Side-chain changes in a minibinder against a DUF2591 domain-containing protein

The target was a DUF2591 domain-containing protein from Burkholderiales.

Target sequence: MNVADLEGPLLDYWVARAAQLPKPRVDDGFCWIEEPACDGDPAGALEAAFAPSTDWTHGGPFIERALICIGYSDAHAWGAGPTGEAPQFRAYGATPLVAAMRFYVANRFGSEVPDEDQPAAD

Starting binder sequence: SEEEEKERLRMLIDAIFDKVEEAYDILEEFAPLDPNYEENAAYREEFFALADRFFEMYENVYNLSVEELEEMLRIYKRLQALGLRMN

Computed backbone of the complex, before any changes:
Amino acid sequence: MNVADLEGPLLDYWVARAAQLPKPRVDDGFCWIEEPACDGDPAGALEAAFAPSTDWTHGGPFIERALICIGYSDAHAWGAGPTGEAPQFRAYGATPLVAAMRFYVANRFGSEVPDEDQPAAD
Amino acid sequence: SEEEEKERLRMLIDAIFDKVEEAYDILEEFAPLDPNYEENAAYREEFFALADRFFEMYENVYNLSVEELEEMLRIYKRLQALGLRMN
């Protein structure tokens, strides 16, 4: 599957894979990850909704930590790419978050990812 | 044992209680600033109703069945989904 075609929960899933977040899965129109453990908490039984491609509180930290350059391109779409003196966009999307998350995934896995068959729930 | 399972479920519920309370407070305070405030009215109503039910169940958490404790975890998942739909 082309990374340029990823959107919604499937894009969010591959961001979680690229970031090595625990046990990502798509269910009920959202990507879910295992909730981080606290002392005394059996976090493996909790799931957190993960939507970096649509929620700035989820996606913003990835942009900041990966130093993703974002801008509005001449192609009338948002572009994302590496930092530098001149923007060199390598991923695009209808929103800044989609462009940035596609770049994040492509930077880890290249232009294509496997077509994932979903494993059994839980 | 059933009592060990209830203890495990109550630990999970304690871990998420502050998250539910914080999400409630954030939505209550900042919802009027939502550009889609009117469009999100039904989602917001469901969010507050489920959160209120979660809090009522929490007041009685030591008397709940396994099924009721598991329902509290399902409420938490639903609250997260509602929050994202209002984005």
């Amino acid at each position: 599957m082309n990374v340029a075609d990823l959107e919604g929960p499937l894009l969010d899933y591959w961001v979680a894979r690229a970031a090595q977040l625990p046990k990502p899965r798509v269910d009920d129109g959202f990507c879910w990850i295992e909730e981080p453990a606290c002392d005394g908490d059996p976090a493996g039984a909790l799931e957190a909704a993960f939507a970096p491609s649509t929620d700035w509180t989820h996606g913003g930290p990835f942009i900041e930590r990966a130093l993703i350059c974002i801008g509005y391109s001449d192609a009338h779409a948002w572009g994302a790419g590496p930092t530098g003196e001149a923007p060199q966009f390598r991923a695009y999307g209808a929103t800044p978050l989609v462009a940035a998350m596609r770049f994040y995934v492509a930077n880890r896995f290249g232009s294509e990812v496997p077509d994932e068959d979903q494993p059994a729930a839980d | 044992s059933e009592e060990e399972e209830k203890e495990r479920l109550r630990m999970l519920i304690d871990a998420i209680f502050d998250k539910v309370e914080e999400a409630y407070d954030i939505l209550e305070e900042f919802a009027p600033l939502d550009p889609n405030y009117e469009e999100n009215a039904a989602y917001r109503e469901e969010f507050f109703a489920l959160a209120d039910r979660f809090f009522e169940m929490y007041e009685n958490v030591y008397n709940l069945s396994v099924e009721e404790l598991e329902e509290m975890l399902r409420i938490y998942k639903r609250l997260q989904a509602l929050g994202l739909r209002m984005n």

All structures and outcomes below are a model's predictions, plausible but never checked by experiment.

The first variant made the change Q80D in the binder's third helix, and predicted binding was greatly reduced. Gln80 had rested against the target's Trp32, Ala48 and Ala49 and hydrogen-bonded to the backbone of Glu47 and Ala49. With aspartate, the binder could not be placed reliably. Aspartate is shorter and lacks glutamine's hydrogen-bond donor, so it probably could not keep those backbone bonds.

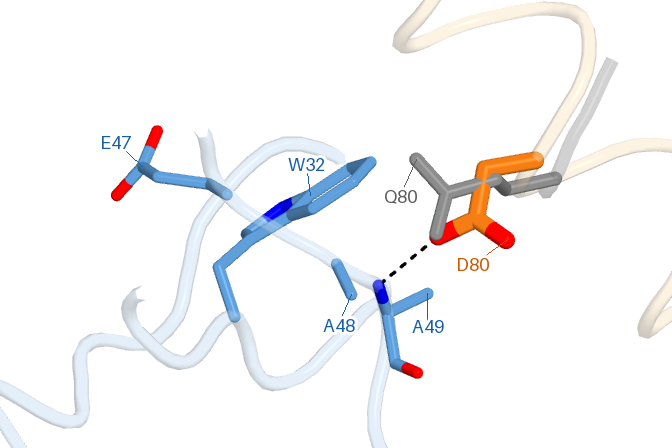
Q80D beside target Trp32, Glu47, Ala48 and Ala49, with the old side chain in gray, the new one in orange and target residues in blue. Only one of the repeated predictions is pictured each time, with dashes for its possible hydrogen bonds; a bond that most other predictions lack is treated as absent in the text.

L12K, in the binder's first helix, was expected to hurt badly. Leu12 had lain against the target's Ala45 and Leu46, and no convincing complex emerged with lysine. The likely cost was putting a charge against a nonpolar patch.

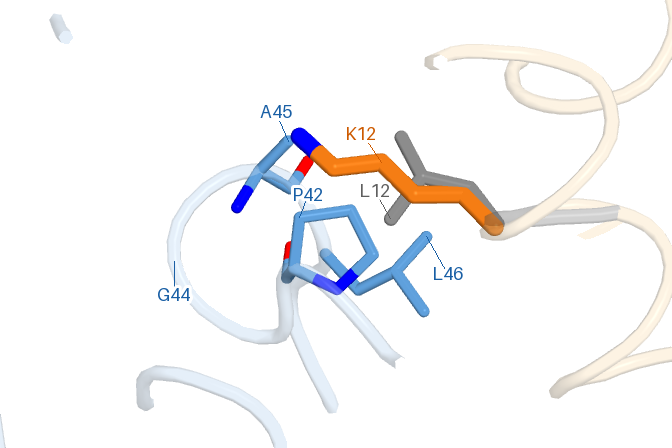
L12K laid onto the baseline's pose, with target Pro42, Gly44, Ala45 and Leu46.

With K77L in the third helix, predicted binding was much weaker. The binder's Lys77 had lain on target Trp32 and formed a salt bridge with Glu47, although it also sat near the target's positive Arg25. Leucine left the binding mode uncertain, which suggested that the salt bridge was worth more than any relief from repulsion.

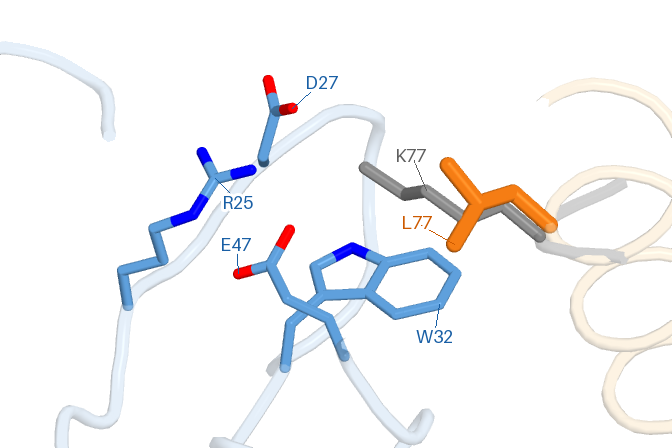
K77L laid onto the baseline's pose, with target Arg25, Asp27, Trp32 and Glu47.

A81V, one helical turn further along, was predicted to be harmful. The binder's Ala81 had touched target Phe30, while the valine variant had no dependable placement. Valine branches right next to the backbone, which may have suited neither the helix nor the space beside that ring.

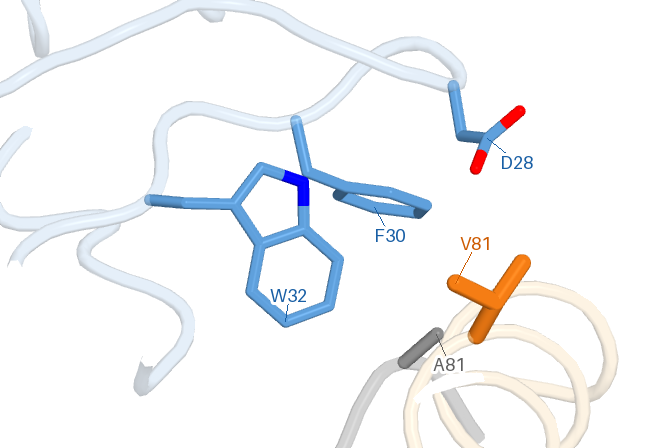
A81V with target Asp28, Phe30 and Trp32.

A15I and Y76P came together, and predicted binding was sharply reduced. The binder's Ala15, in the first helix, had made no lasting contact, and Tyr76, in the third, had only grazed target Glu35 and Glu47. The model could not settle on a complex. Proline disrupts helices and was the natural suspect, but neither change was tried alone.

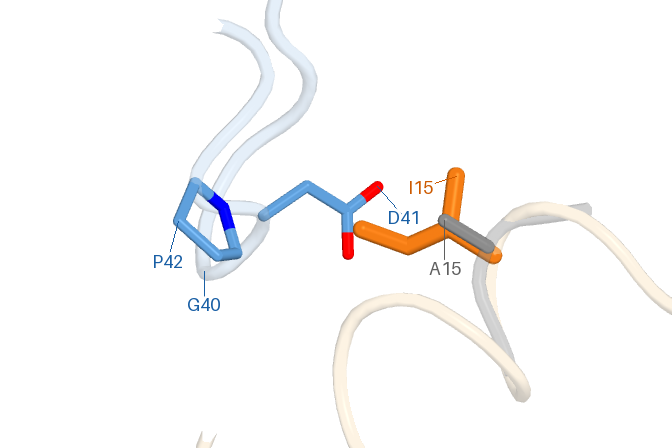
A15I laid onto the baseline's pose, with target Gly40, Asp41 and Pro42.

Pairing K77L with Q80Y was predicted to be very harmful, and it gave no trustworthy bound structure. The pair removed both the charge that had met target Glu47 and the amide that had bonded to the target's backbone. Since K77L had been very damaging alone, this said little about tyrosine. The starting design remained the baseline.

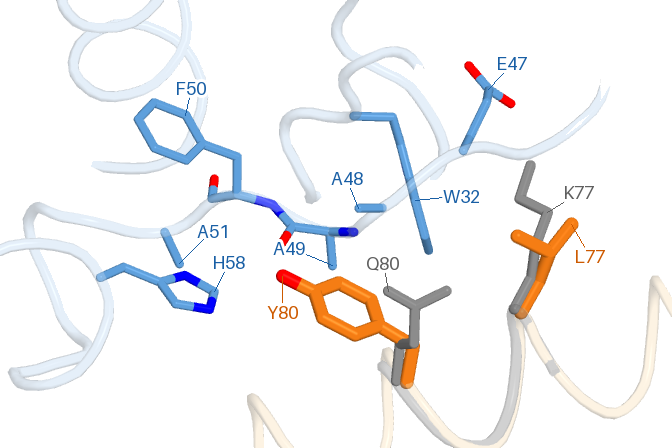
Q80Y and K77L laid onto the baseline's pose, with target residues including Trp32, Glu47, Ala48 and Ala49.

Y76H improved predicted binding and became the new baseline. Where tyrosine had brushed target Glu35 and Glu47, histidine brushed only Glu47, and elsewhere the binder's Leu12 gained a contact with target Ala43. The smaller ring may have let the binder settle differently, but the contacts did not clearly explain the gain.

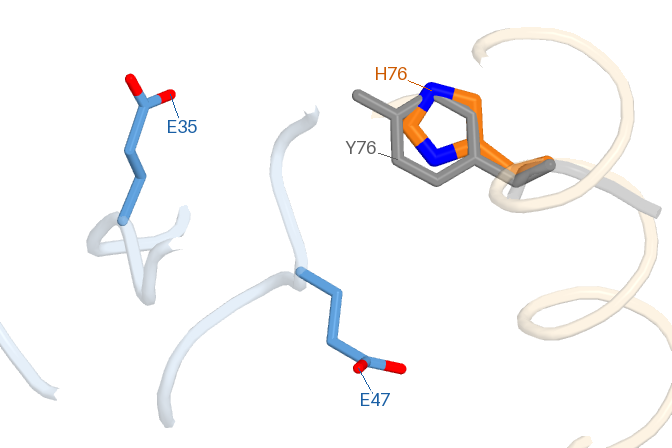
Y76H with target Glu35 and Glu47.

On that baseline, R8N with L84V made predicted binding far weaker. In the first helix, Arg8 had leaned on target Ala43 and hydrogen-bonded to its backbone, whereas asparagine hardly reached it. In the third, Leu84 had contacted target Phe30, Ala51 and Asp55, and valine lost Asp55. Both replacements were shorter, and lost reach at either site could have been responsible.

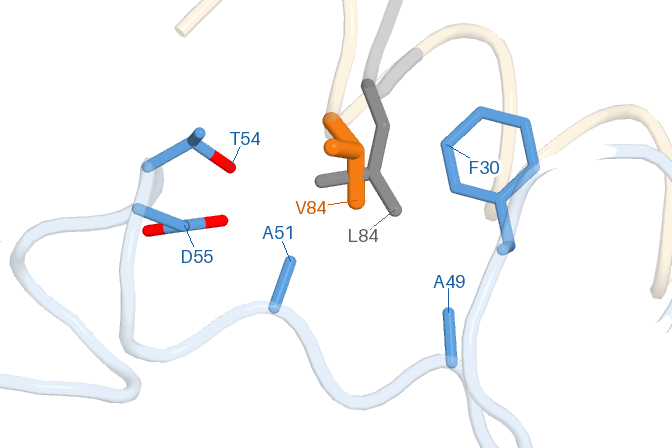
L84V with target Phe30, Ala49, Ala51, Thr54 and Asp55.

The combination of I16A and K77R was expected to help, and both changes joined the baseline. In the first helix, Ala16 still touched target Leu46 as isoleucine had, while the binder's Leu12 picked up target Ala45 and its Lys19 picked up Leu46. Arg77 kept what lysine had in the preceding baseline: salt bridges to target Asp27 and Glu47, and packing against Trp32 and Glu47. It no longer had the close approach to target Arg25. Closer seating of the first helix and better charge placement were both plausible, but their shares could not be separated.

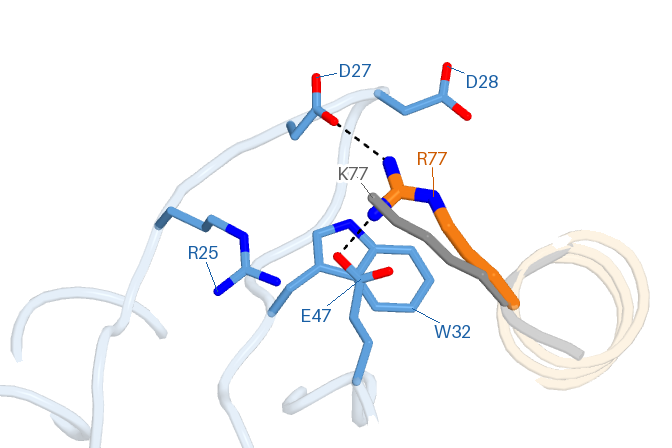
K77R with target Arg25, Asp27, Asp28, Trp32 and Glu47.

L84N plus R85Y, at the end of the third helix, reduced predicted binding severely. Asn84 kept target Phe30 but lost leucine's contacts with Ala51 and Asp55. Tyr85 gave up arginine's contact with Phe30 and hydrogen-bonded to the backbone of target Asp28. The new bond apparently did not repay the lost packing.

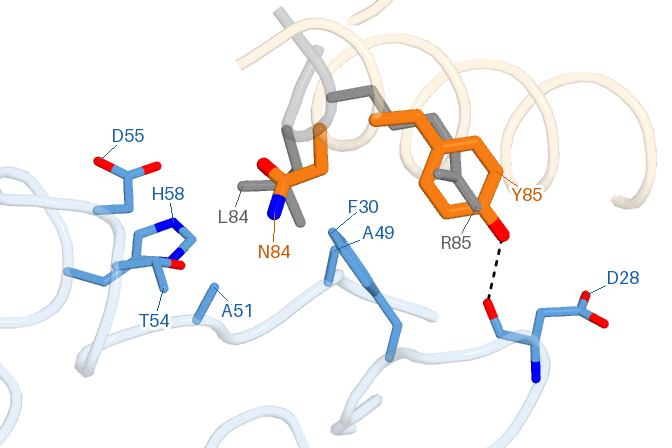
L84N and R85Y with target residues including Asp28, Phe30, Ala51 and Asp55.

After M11N in the first helix, predicted binding was essentially unchanged. Asparagine touched target Ala43 just as methionine had, suggesting that this contact did not need a long nonpolar side chain. The baseline kept Met11.

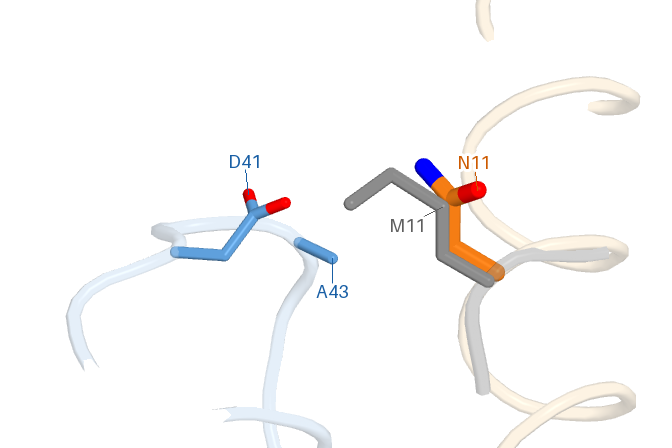
M11N with target Asp41 and Ala43.

M11R was predicted to be harmless but brought no clear benefit, and it was not carried forward. Arginine exchanged the contact with target Ala43 for a salt bridge to Asp41. Salt bridges open to water often add little, which may have been the case here.

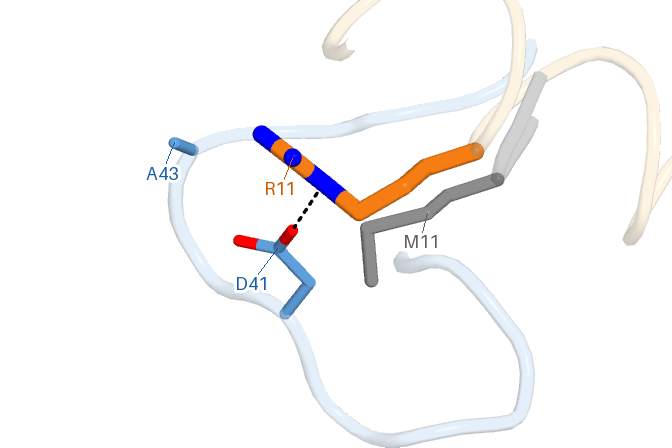
M11R with target Asp41 and Ala43.

When M11L was combined with L12F, predicted binding was weaker. Phe12 kept leucine's contacts with target Gly44, Ala45 and Leu46 and added Ala37. However, Leu11 made no stable contact where methionine had met target Ala43, and the binder's Arg8 lost its packing there too. The bulky ring might have shifted this end of the helix, though M11L could also have contributed.

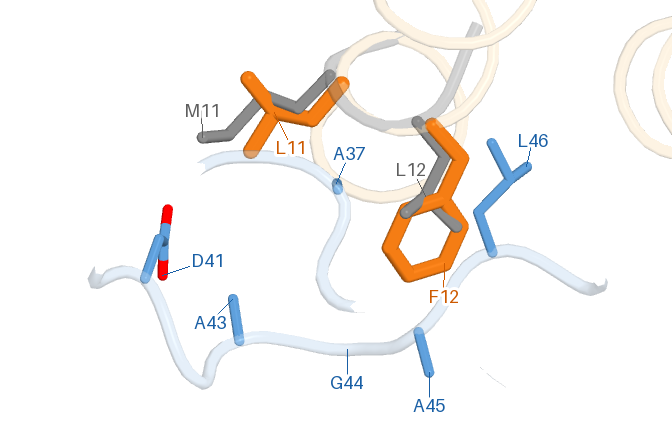
L12F and M11L with target Ala37, Asp41, Ala43, Gly44, Ala45 and Leu46.

A15M together with A81Q gave stronger predicted binding, and both entered the baseline. The binder's Ala15 had scarcely reached target Leu46, whereas methionine lay across Glu35, Ala37 and Leu46. Gln81 retained alanine's contact with target Phe30, added Trp32 and hydrogen-bonded to Asp28. Unlike the valine tried there, glutamine is unbranched near the backbone and can extend toward a polar partner. Both changes seemed to fill unused space, and neither could be credited alone.

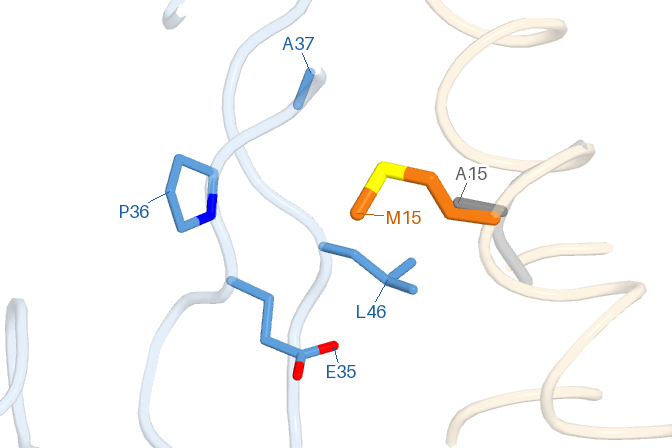
A15M with target Glu35, Pro36, Ala37 and Leu46.

R77H with L84M was expected to hurt greatly. The binder's Arg77 had bridged target Asp27 and Glu47, and Leu84 had fitted against target Phe30, Ala51 and Asp55. The variant's placement was too uncertain to read new contacts. Histidine, short and mostly uncharged, probably could not sustain those salt bridges, while methionine's part remained unknown.

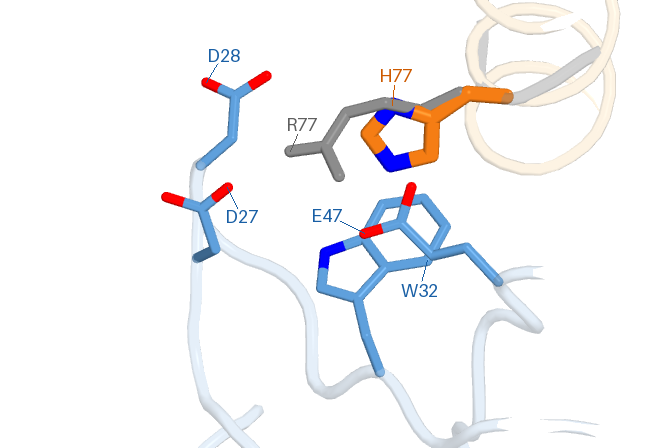
R77H laid onto the baseline's pose, with target Asp27, Asp28, Trp32 and Glu47.

H76A left predicted binding much reduced. In this baseline the binder's His76 rested on target Leu46, and with alanine no reliable complex was found. Given that histidine had also outperformed tyrosine, the position seemed to suit a medium-sized side chain.

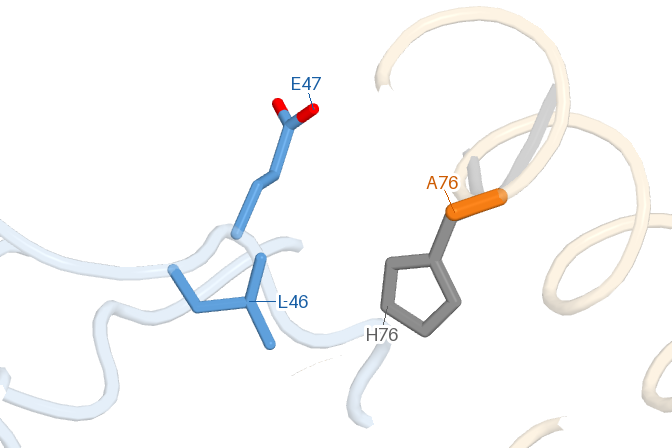
H76A laid onto the baseline's pose, with target Leu46 and Glu47.

A variant carrying A16F and K19N had far weaker predicted binding. The binder's Ala16 and Lys19 had both touched target Leu46, with Lys19 also forming a salt bridge to Glu35. No well-defined binding mode remained. Crowding by phenylalanine, loss of the charge pair, or both could have accounted for it.

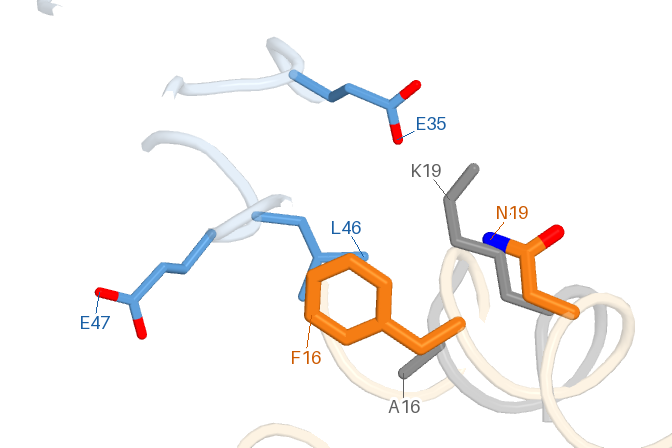
K19N and A16F laid onto the baseline's pose, with target Glu35, Leu46 and Glu47.

The best design overall carried A15M, I16A, Y76H, K77R and A81Q. Its interface was modelled with confidence, and its predicted binding was much stronger than that of the start.

Final binder sequence: SEEEEKERLRMLIDMAFDKVEEAYDILEEFAPLDPNYEENAAYREEFFALADRFFEMYENVYNLSVEELEEMLRIHRRLQQLGLRMN

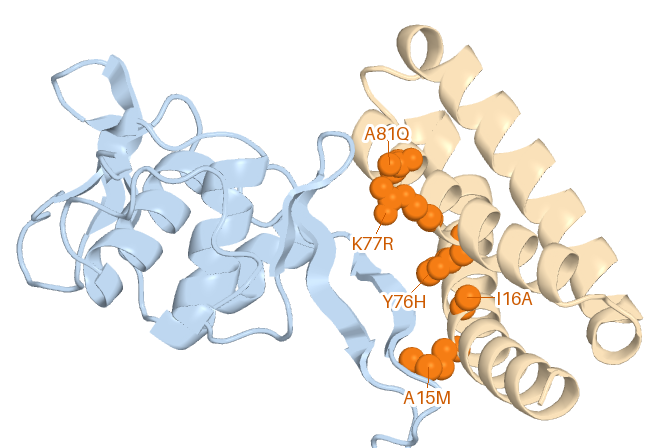
The whole final complex, with the target in pale blue, the binder in pale orange and side chains that differ from the start as orange spheres.

Taken together, the predictions favored a binder whose first helix surrounded target Leu46 with mostly nonpolar side chains: leucine at 12, a long flexible methionine at 15 and a small alanine at 16, the latter two supported only by paired changes. The binder's Lys19 added a salt bridge to target Glu35, and its Arg8 reached target Ala43. Binder position 11 was tolerant, accepting methionine, asparagine or arginine.

On the third helix, the predictions favored histidine at 76 against target Leu46, a long positive side chain at 77 between target Asp27 and Glu47, and glutamine at 80 to bond with the backbone of target Glu47 and Ala49. Glutamine at 81 and leucine at 84 covered the region around target Phe30, with the binder's Arg85 alongside. The clearest things to avoid were lysine at 12, alanine at 76, leucine in place of the charge at 77, aspartate at 80 and valine at 81. Paired changes also cautioned, less directly, against bulky rings at 12 or 16, proline at 76 and shorter side chains at 8, 19 or 84.